Researcher: The binder covers a mostly loop-built surface on a Rieske (2Fe-2S) protein from Hyphomicrobiaceae, with a short stretch of strand alongside.

The target sequence is MADSKELHAGALEALPIGAVKTFTSGRREIGVLRLKDGSVHAFRNHCPHKGAPMCAGKLTGTMLPSAPGTLEYGLDGLVLRCPWHGYEFDVRTGRRPFTDSAMSMRVYPVAIRDGEVYVDLSPRKSSNGAKS

The starting design, a 63-residue minibinder, is GNPPIIINIILREPGSKEIVYQITVIAKKSELKEALEIVKEQKKDLLKRFPLYSEKDITVEIQ

Modelled complex:
Amino acid sequence: MADSKELHAGALEALPIGAVKTFTSGRREIGVLRLKDGSVHAFRNHCPHKGAPMCAGKLTGTMLPSAPGTLEYGLDGLVLRCPWHGYEFDVRTGRRPFTDSAMSMRVYPVAIRDGEVYVDLSPRKSSNGAKS
Amino acid sequence: GNPPIIINIILREPGSKEIVYQITVIAKKSELKEALEIVKEQKKDLLKRFPLYSEKDITVEIQ
Repeated sequence: MADSKELHAGALEALPIGAVKTFTSGRREIGVLRLKDGSVHAFRNHCPHKGAPMCAGKLTGTMLPSAPGTLEYGLDGLVLRCPWHGYEFDVRTGRRPFTDSAMSMRVYPVAIRDGEVYVDLSPRKSSNGAKS
Repeated sequence: GNPPIIINIILREPGSKEIVYQITVIAKKSELKEALEIVKEQKKDLLKRFPLYSEKDITVEIQ
């Protein structure tokens, strides 16, 4: 019985800024991308609304809450937009910006070791720590 | 197979008509009723996000 909870997503330097690379782990597809600040984020290729392939979405910013005549663009390169219905998700947290909606995209912890990217696919754990 | 329905929800500045924000909804023709409910929800979210605009500033275009 395999106990692997980790996806090897290749070398950090081979991960393009702003583009999404897709990996398969069992029956799950995992998106991995690198932000302009150099950080790496991983998410399930599955929109929480209706299951759209989030890896086919656009990674951009979005228009901030603003009044007429004061257009403000922000969150550049941080927002992944669902390709089917246009729902937006912050790739760092999986949550929708500017809303209290509980609908969220699954995100996974990422570790960089010796220039290689690893994604922690373990089930989420409570804040009480690990059990043996 | 069946071509998709593409619905654009566009928020525009009242004077200049410059696009402030656009949401695109893509759906199968067989799911039109569900797609229109999604459009209604997205319009509500849009006006909550931009509360100094009104529904008259939103255009819905179906392709």

How do they meet?

Modeller: The binder's first helix runs past the target's H49, K50, H85, Y87 and R96, and its R49 reaches target T62, M63, E88 and F98. Its second strand makes a backbone hydrogen bond with target W84, while two binder loops lie against the target loop spanning M63 to L71. All structures and binding changes here are computed predictions, not measurements.

Researcher: What does E34F do in the binder's helix?

Modeller: Predicted affinity falls. E34 forms a salt bridge with target K50, which phenylalanine cannot do. The binder adopts a different pose, with F34 against target P68 and G69, so the charge pair may help set its orientation.

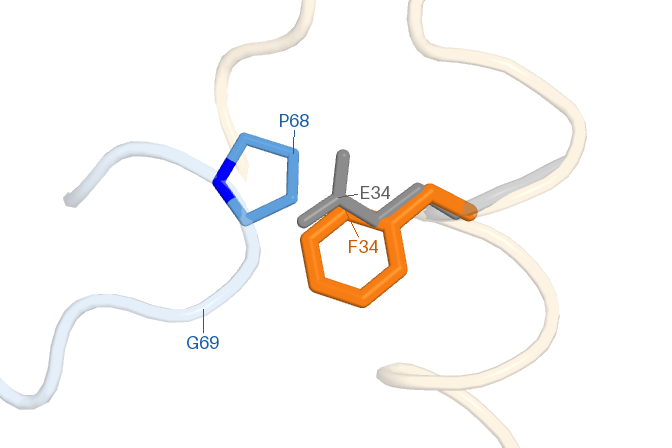
E34F near target P68 and G69, with the old binder laid onto the new pose; the old side chain is gray, the new one orange and the target's residues blue. Here and below, any dashes link polar atoms that lie close in one sampled model; the text counts only contacts that most of the models share.

Researcher: And Q42N, further along that helix?

Modeller: Predicted affinity is far lower. Q42 hydrogen-bonds to the backbone of target H85 and rests against Y87, whereas the variant cannot be placed reliably. Asparagine has the same amide but is one carbon shorter, so it probably lacks the reach.

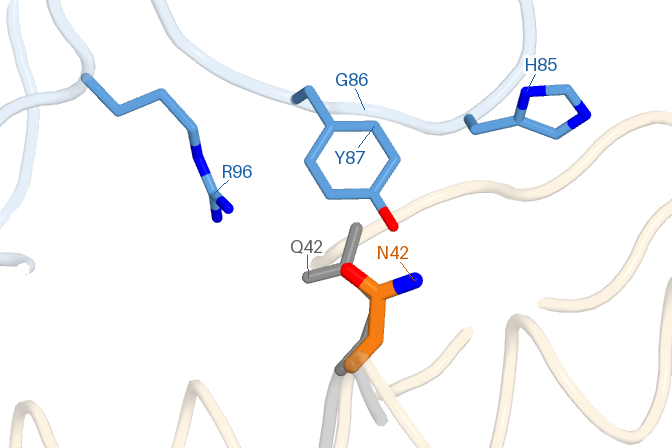
Q42N with target H85, G86, Y87 and R96.

Researcher: What about Y21F/I26V, both in the second strand?

Modeller: This variant is predicted to bind more tightly and becomes the running best. F21 gives up tyrosine's hydrogen bond to target E88 but still lies against M63 and E88. V26 keeps the backbone bond to target W84 and adds packing against it. The hydroxyl seems dispensable, though either replacement could supply the gain.

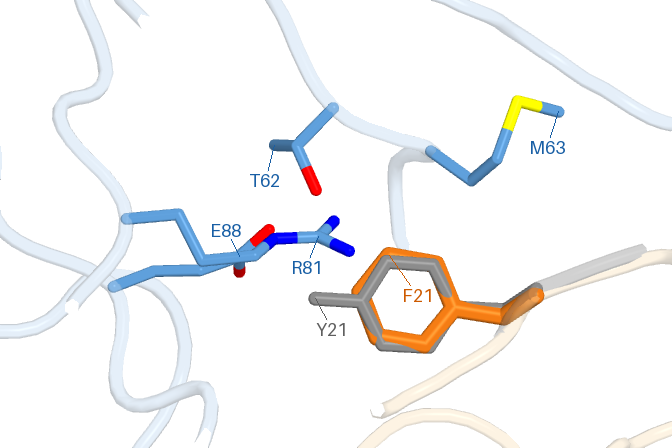
Y21F with target T62, M63, R81 and E88.

Researcher: On that background, what comes of I38V/Q42R/D45E in the helix?

Modeller: Predicted affinity is lower, although the contacts survive. V38 still meets target H49 and H85, E45 pairs with R96, and R42 retains the H85 backbone bond and Y87 contact. R42 also puts a positive charge near target R96, a possible cost that cannot be separated here from the other replacements.

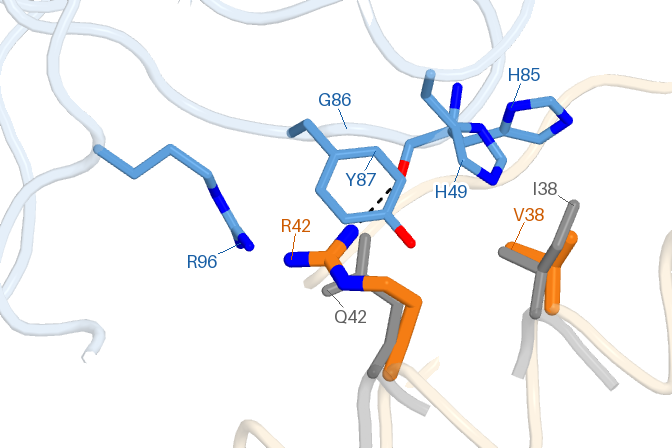
Q42R and I38V with target H49, H85, G86, Y87 and R96.

Researcher: How does I23N/E34Y/L52V fare?

Modeller: Predicted affinity falls sharply, and no dependable arrangement of the complex emerges. In the running best, strand residue I23 only grazes target H85 and G86, E34 pairs with K50, and loop residue L52 touches A67. Losing the salt bridge is a plausible contributor, given E34F.

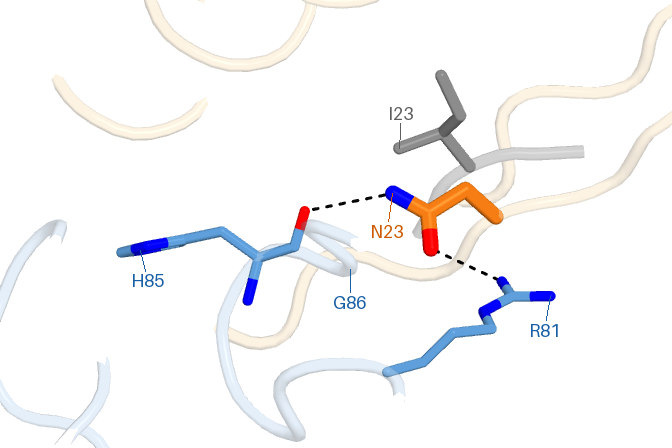
I23N with target R81, H85 and G86.

Researcher: What does Q42R do alone?

Modeller: It is predicted to bind more weakly. Arginine keeps glutamine's contacts with target H85 and Y87 and adds a hydrogen bond to the G86 backbone. Repulsion from nearby target R96 may outweigh that extra bond in this background.

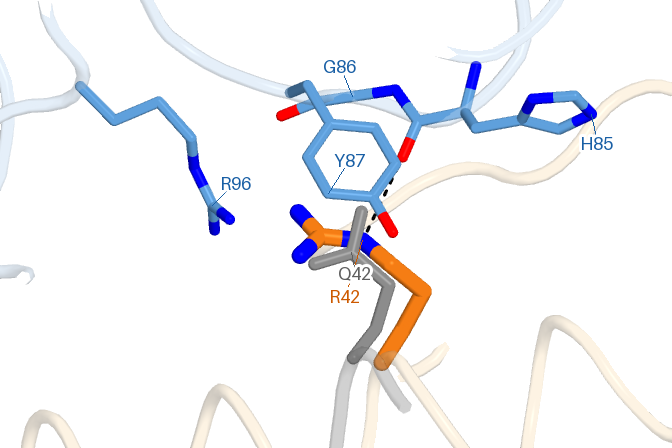
Q42R with target H85, G86, Y87 and R96.

Researcher: And the helix pair E34Y/Q42D?

Modeller: Predicted affinity is much lower, with the binder's placement uncertain. Tyrosine cannot form the salt bridge to target K50. Aspartate is short and has no side-chain hydrogen to donate to the target's H85 backbone, so both replacements may contribute.

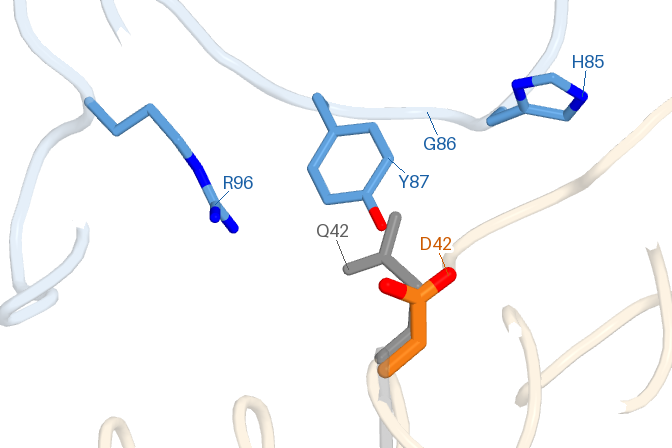
Q42D with target H85, G86, Y87 and R96, the variant laid onto the earlier design's pose.

Researcher: What happens with R49V, at the end of the helix?

Modeller: The variant is predicted to bind far more weakly and has no trustworthy pose. Binder R49 hydrogen-bonds to target T62 and the M63 backbone, forms a salt bridge with E88 and leans on F98. Valine has neither the length nor the charge for that network.

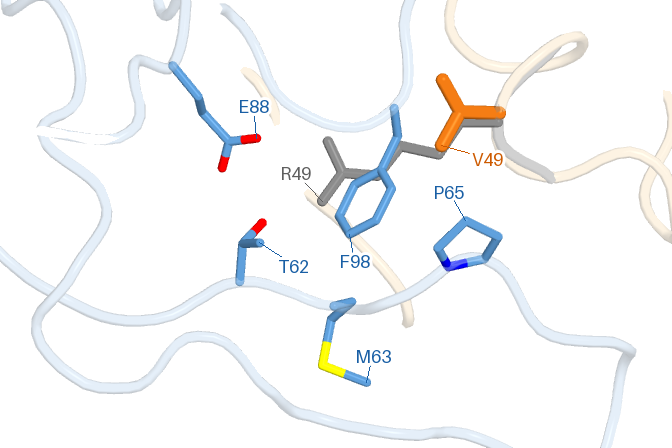
R49V with target T62, M63, P65, E88 and F98, the variant laid onto the earlier design's pose.

Researcher: What about F21H/V26L/I38L?

Modeller: Predicted affinity falls a long way. The more polar H21 only brushes target M63, E88 and their neighbours. L26 keeps the backbone bond to target W84 but loses the packing, and L38 adds Y87 to its H49 and H85 contacts. Binder E34 also loses its bridge to K50, so the cost may be spread across the interface.

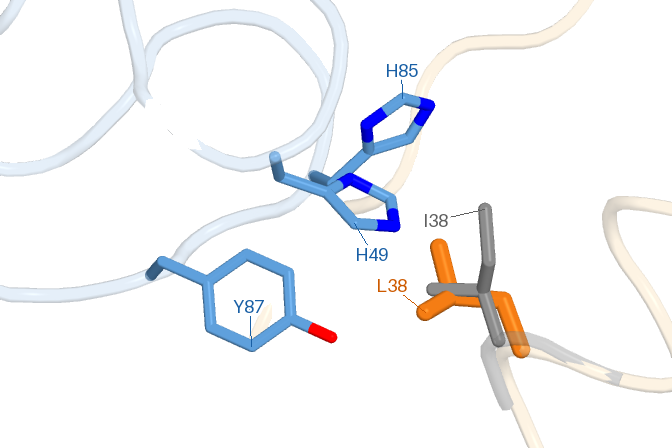
I38L with target H49, H85 and Y87.

Researcher: And E13Q, in a binder loop?

Modeller: Predicted affinity rises, making this the running best. E13 touches target P68 and L71 and hydrogen-bonds to the G69 backbone. Q13 gives up L71 but bonds to the backbone of both G69 and T70. A neutral amide can donate as well as accept hydrogen bonds, which probably suits this exposed backbone.

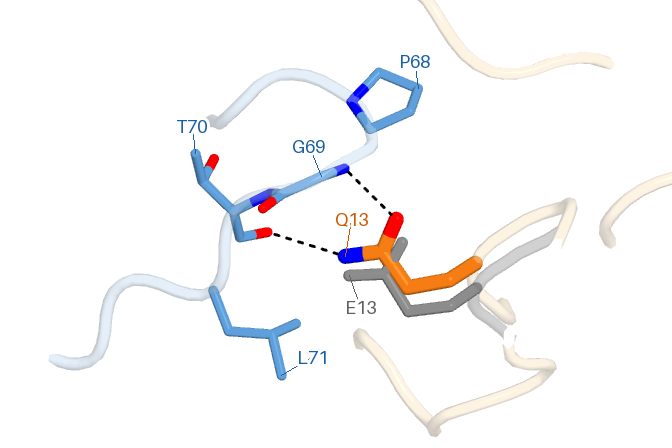
E13Q with target P68, G69, T70 and L71.

Researcher: With Q13 in place, what does E34M/E41P/R49K give?

Modeller: Much lower predicted affinity. Binder K49 preserves arginine's partners and adds target P65. However, M34 loses the bridge to target K50, and P41 loses glutamate's faint contact with Y87. Proline also tends to disrupt a helix, so those two replacements are likelier causes than the lysine.

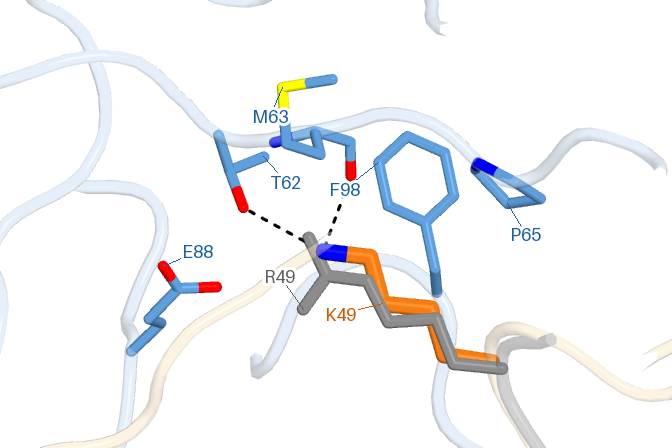
R49K with target T62, M63, P65, E88 and F98.

Researcher: How about F21T/D45Y?

Modeller: This pair is predicted to bind more weakly. T21 keeps target M63 but loses E88. Y45 trades the salt bridge with target R96 for packing against R96 and T99 and a hydrogen bond to the P97 backbone, while binder K48 gains a bridge to target D100. These additions apparently fail to repay the lost charge pair, the smaller side chain at 21, or both.

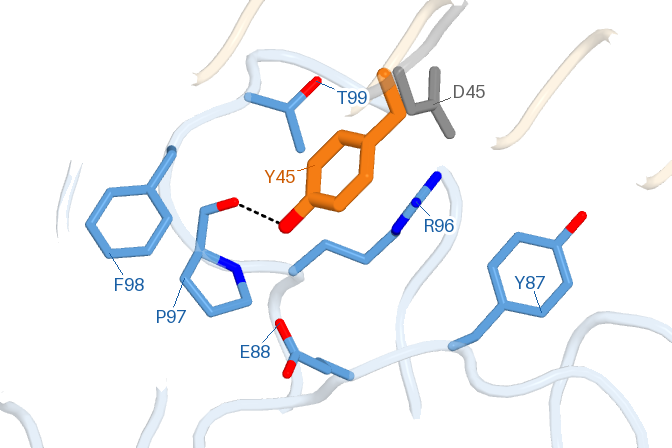
D45Y with target Y87, E88, R96, P97, F98 and T99.

Researcher: And F21L by itself?

Modeller: Predicted affinity is essentially unchanged, and the running best keeps F21. Leucine loses the contact with target E88 but retains M63. That suggests nonpolar packing against the methionine matters more than an aromatic ring.

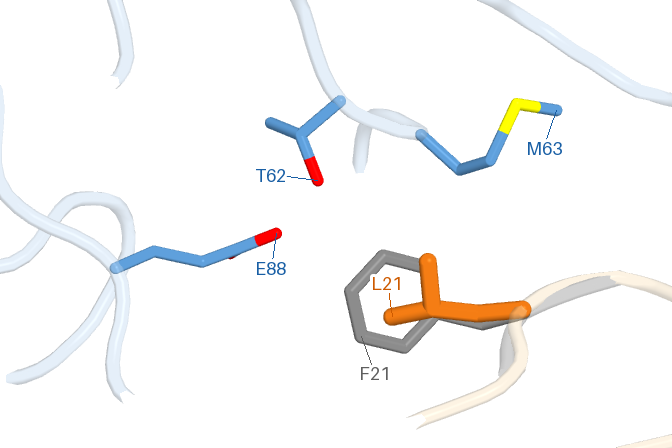
F21L with target T62, M63 and E88.

Researcher: What does F21Y/I38L do?

Modeller: Predicted affinity falls steeply. Y21 regains its hydrogen bond to target E88, and L38 touches Y87 as well as H49 and H85, so the contacts do not explain the drop. Both variants containing I38L show large predicted losses, which casts suspicion on leucine's shape there, but neither isolates it.

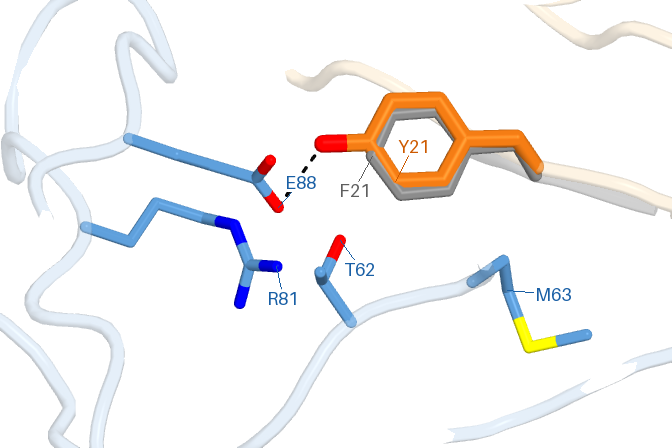
F21Y with target T62, M63, R81 and E88.

Researcher: And Q42Y/L52F?

Modeller: It is predicted to bind much more weakly. Y42 hydrogen-bonds to the target backbone at H85, G86 and Y87, and F52 touches A67 and P68 as leucine does in the running best. Binder Q22 gains a backbone hydrogen bond to target R81, and binder I23 settles against G86. The loss is not evident from these contacts, though the bulky rings may be hard to accommodate.

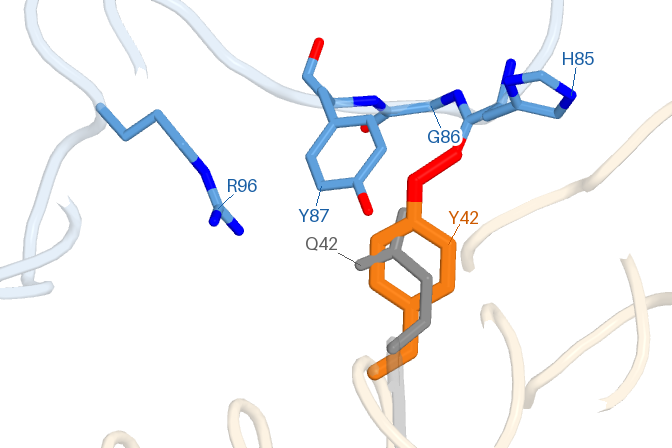
Q42Y with target H85, G86, Y87 and R96.

Researcher: What about N2P/Q13R/L52A, all in binder loops?

Modeller: Predicted affinity is lower. Position 2 has no lasting target contact either way. R13 swaps the backbone bonds to target G69 and T70 for one to P68 and touches L71, while A52 keeps P68 but loses A67. A looser hold on this target loop could account for the result.

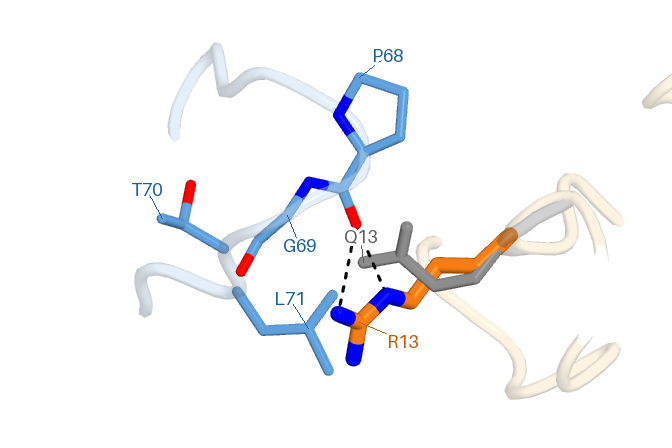
Q13R with target P68, G69, T70 and L71.

Researcher: How does F21E fare?

Modeller: Predicted affinity is far lower. Glutamate still touches target M63 and gains a hydrogen bond to T62 and a salt bridge with R81. But it puts a negative charge beside target E88, and that repulsion, together with the loss of nonpolar surface, probably dominates.

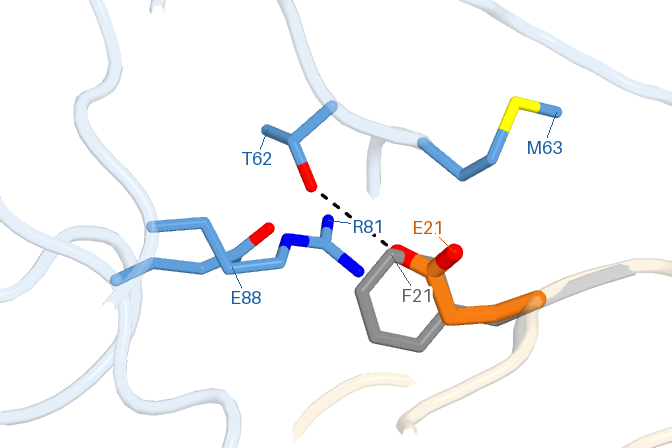
F21E with target T62, M63, R81 and E88.

Researcher: And E18Q/Q42R/Y53R?

Modeller: Predicted affinity is higher, and all three join the running best. In the binder's loops, Q18 keeps its contact with target L71, while R53 replaces tyrosine's packing against A67 with backbone bonds to S66 and A67 and still touches P68. R42 bonds to the target's H85 and G86 backbone, again near R96. Binder F21, F50 and L52 lose contact with target E88, L64 and A67, respectively. Since Q42R alone lowers predicted affinity in an earlier background, the gain may come from the other two replacements or from the combination.

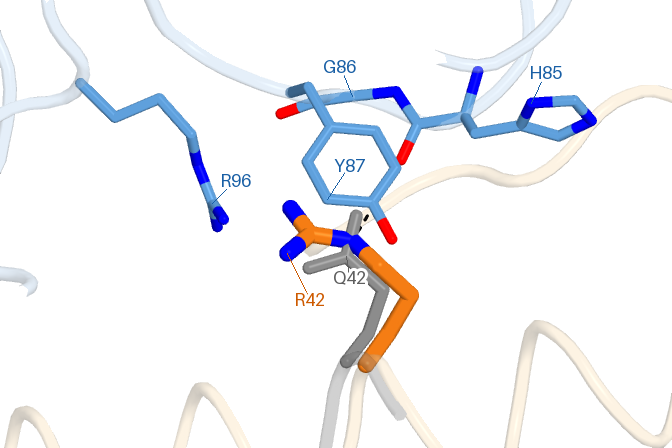
Q42R with target H85, G86, Y87 and R96.

Researcher: Which design is best overall?

Modeller: That one, carrying E13Q/E18Q/Y21F/I26V/Q42R/Y53R. It is predicted to bind far more tightly than the starting design, with a confidently modelled interface.

Its sequence is GNPPIIINIILRQPGSKQIVFQITVVAKKSELKEALEIVKERKKDLLKRFPLRSEKDITVEIQ

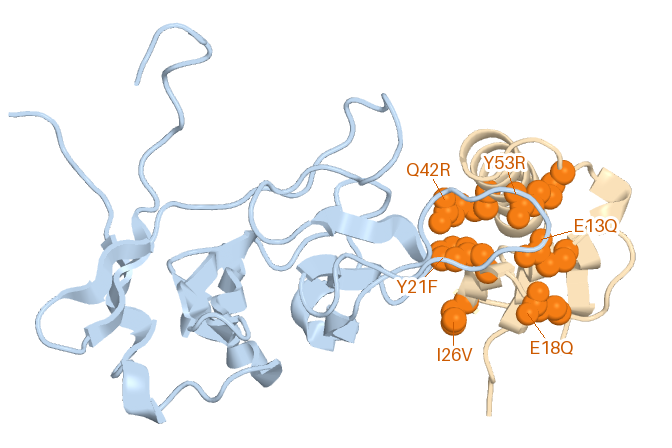
The whole final complex, with the target pale blue, the binder pale orange and the side chains that differ from the start as orange spheres.

Researcher: What does this target want from a binder?

Modeller: The predictions favor a helix with complementary charges: E34 facing target K50, D45 facing R96, and a long, positive side chain at 49 reaching E88, T62 and M63. Between them, they favor I38 against target H49 and H85, and a long, flexible hydrogen-bond donor at 42 for the H85 backbone. Glutamine serves there, while arginine appears in an improved design only alongside Q18 and R53.

On the binder's strand, they favor phenylalanine or leucine at 21 against target M63, with position 26 bonded backbone to backbone with W84. The target loop from S66 to T70 offers backbone partners, met in the best design by Q13 and R53, while binder P14 and L52 cover P68.

They argue against an acid at 21, a short side chain at 42 or 49, and giving up the negative charge at 34. Leucine at 38 and tyrosine at 42 are suspect, though seen only in combinations. Extra contacts alone are a poor guide, since several variants gain them while predicted affinity falls.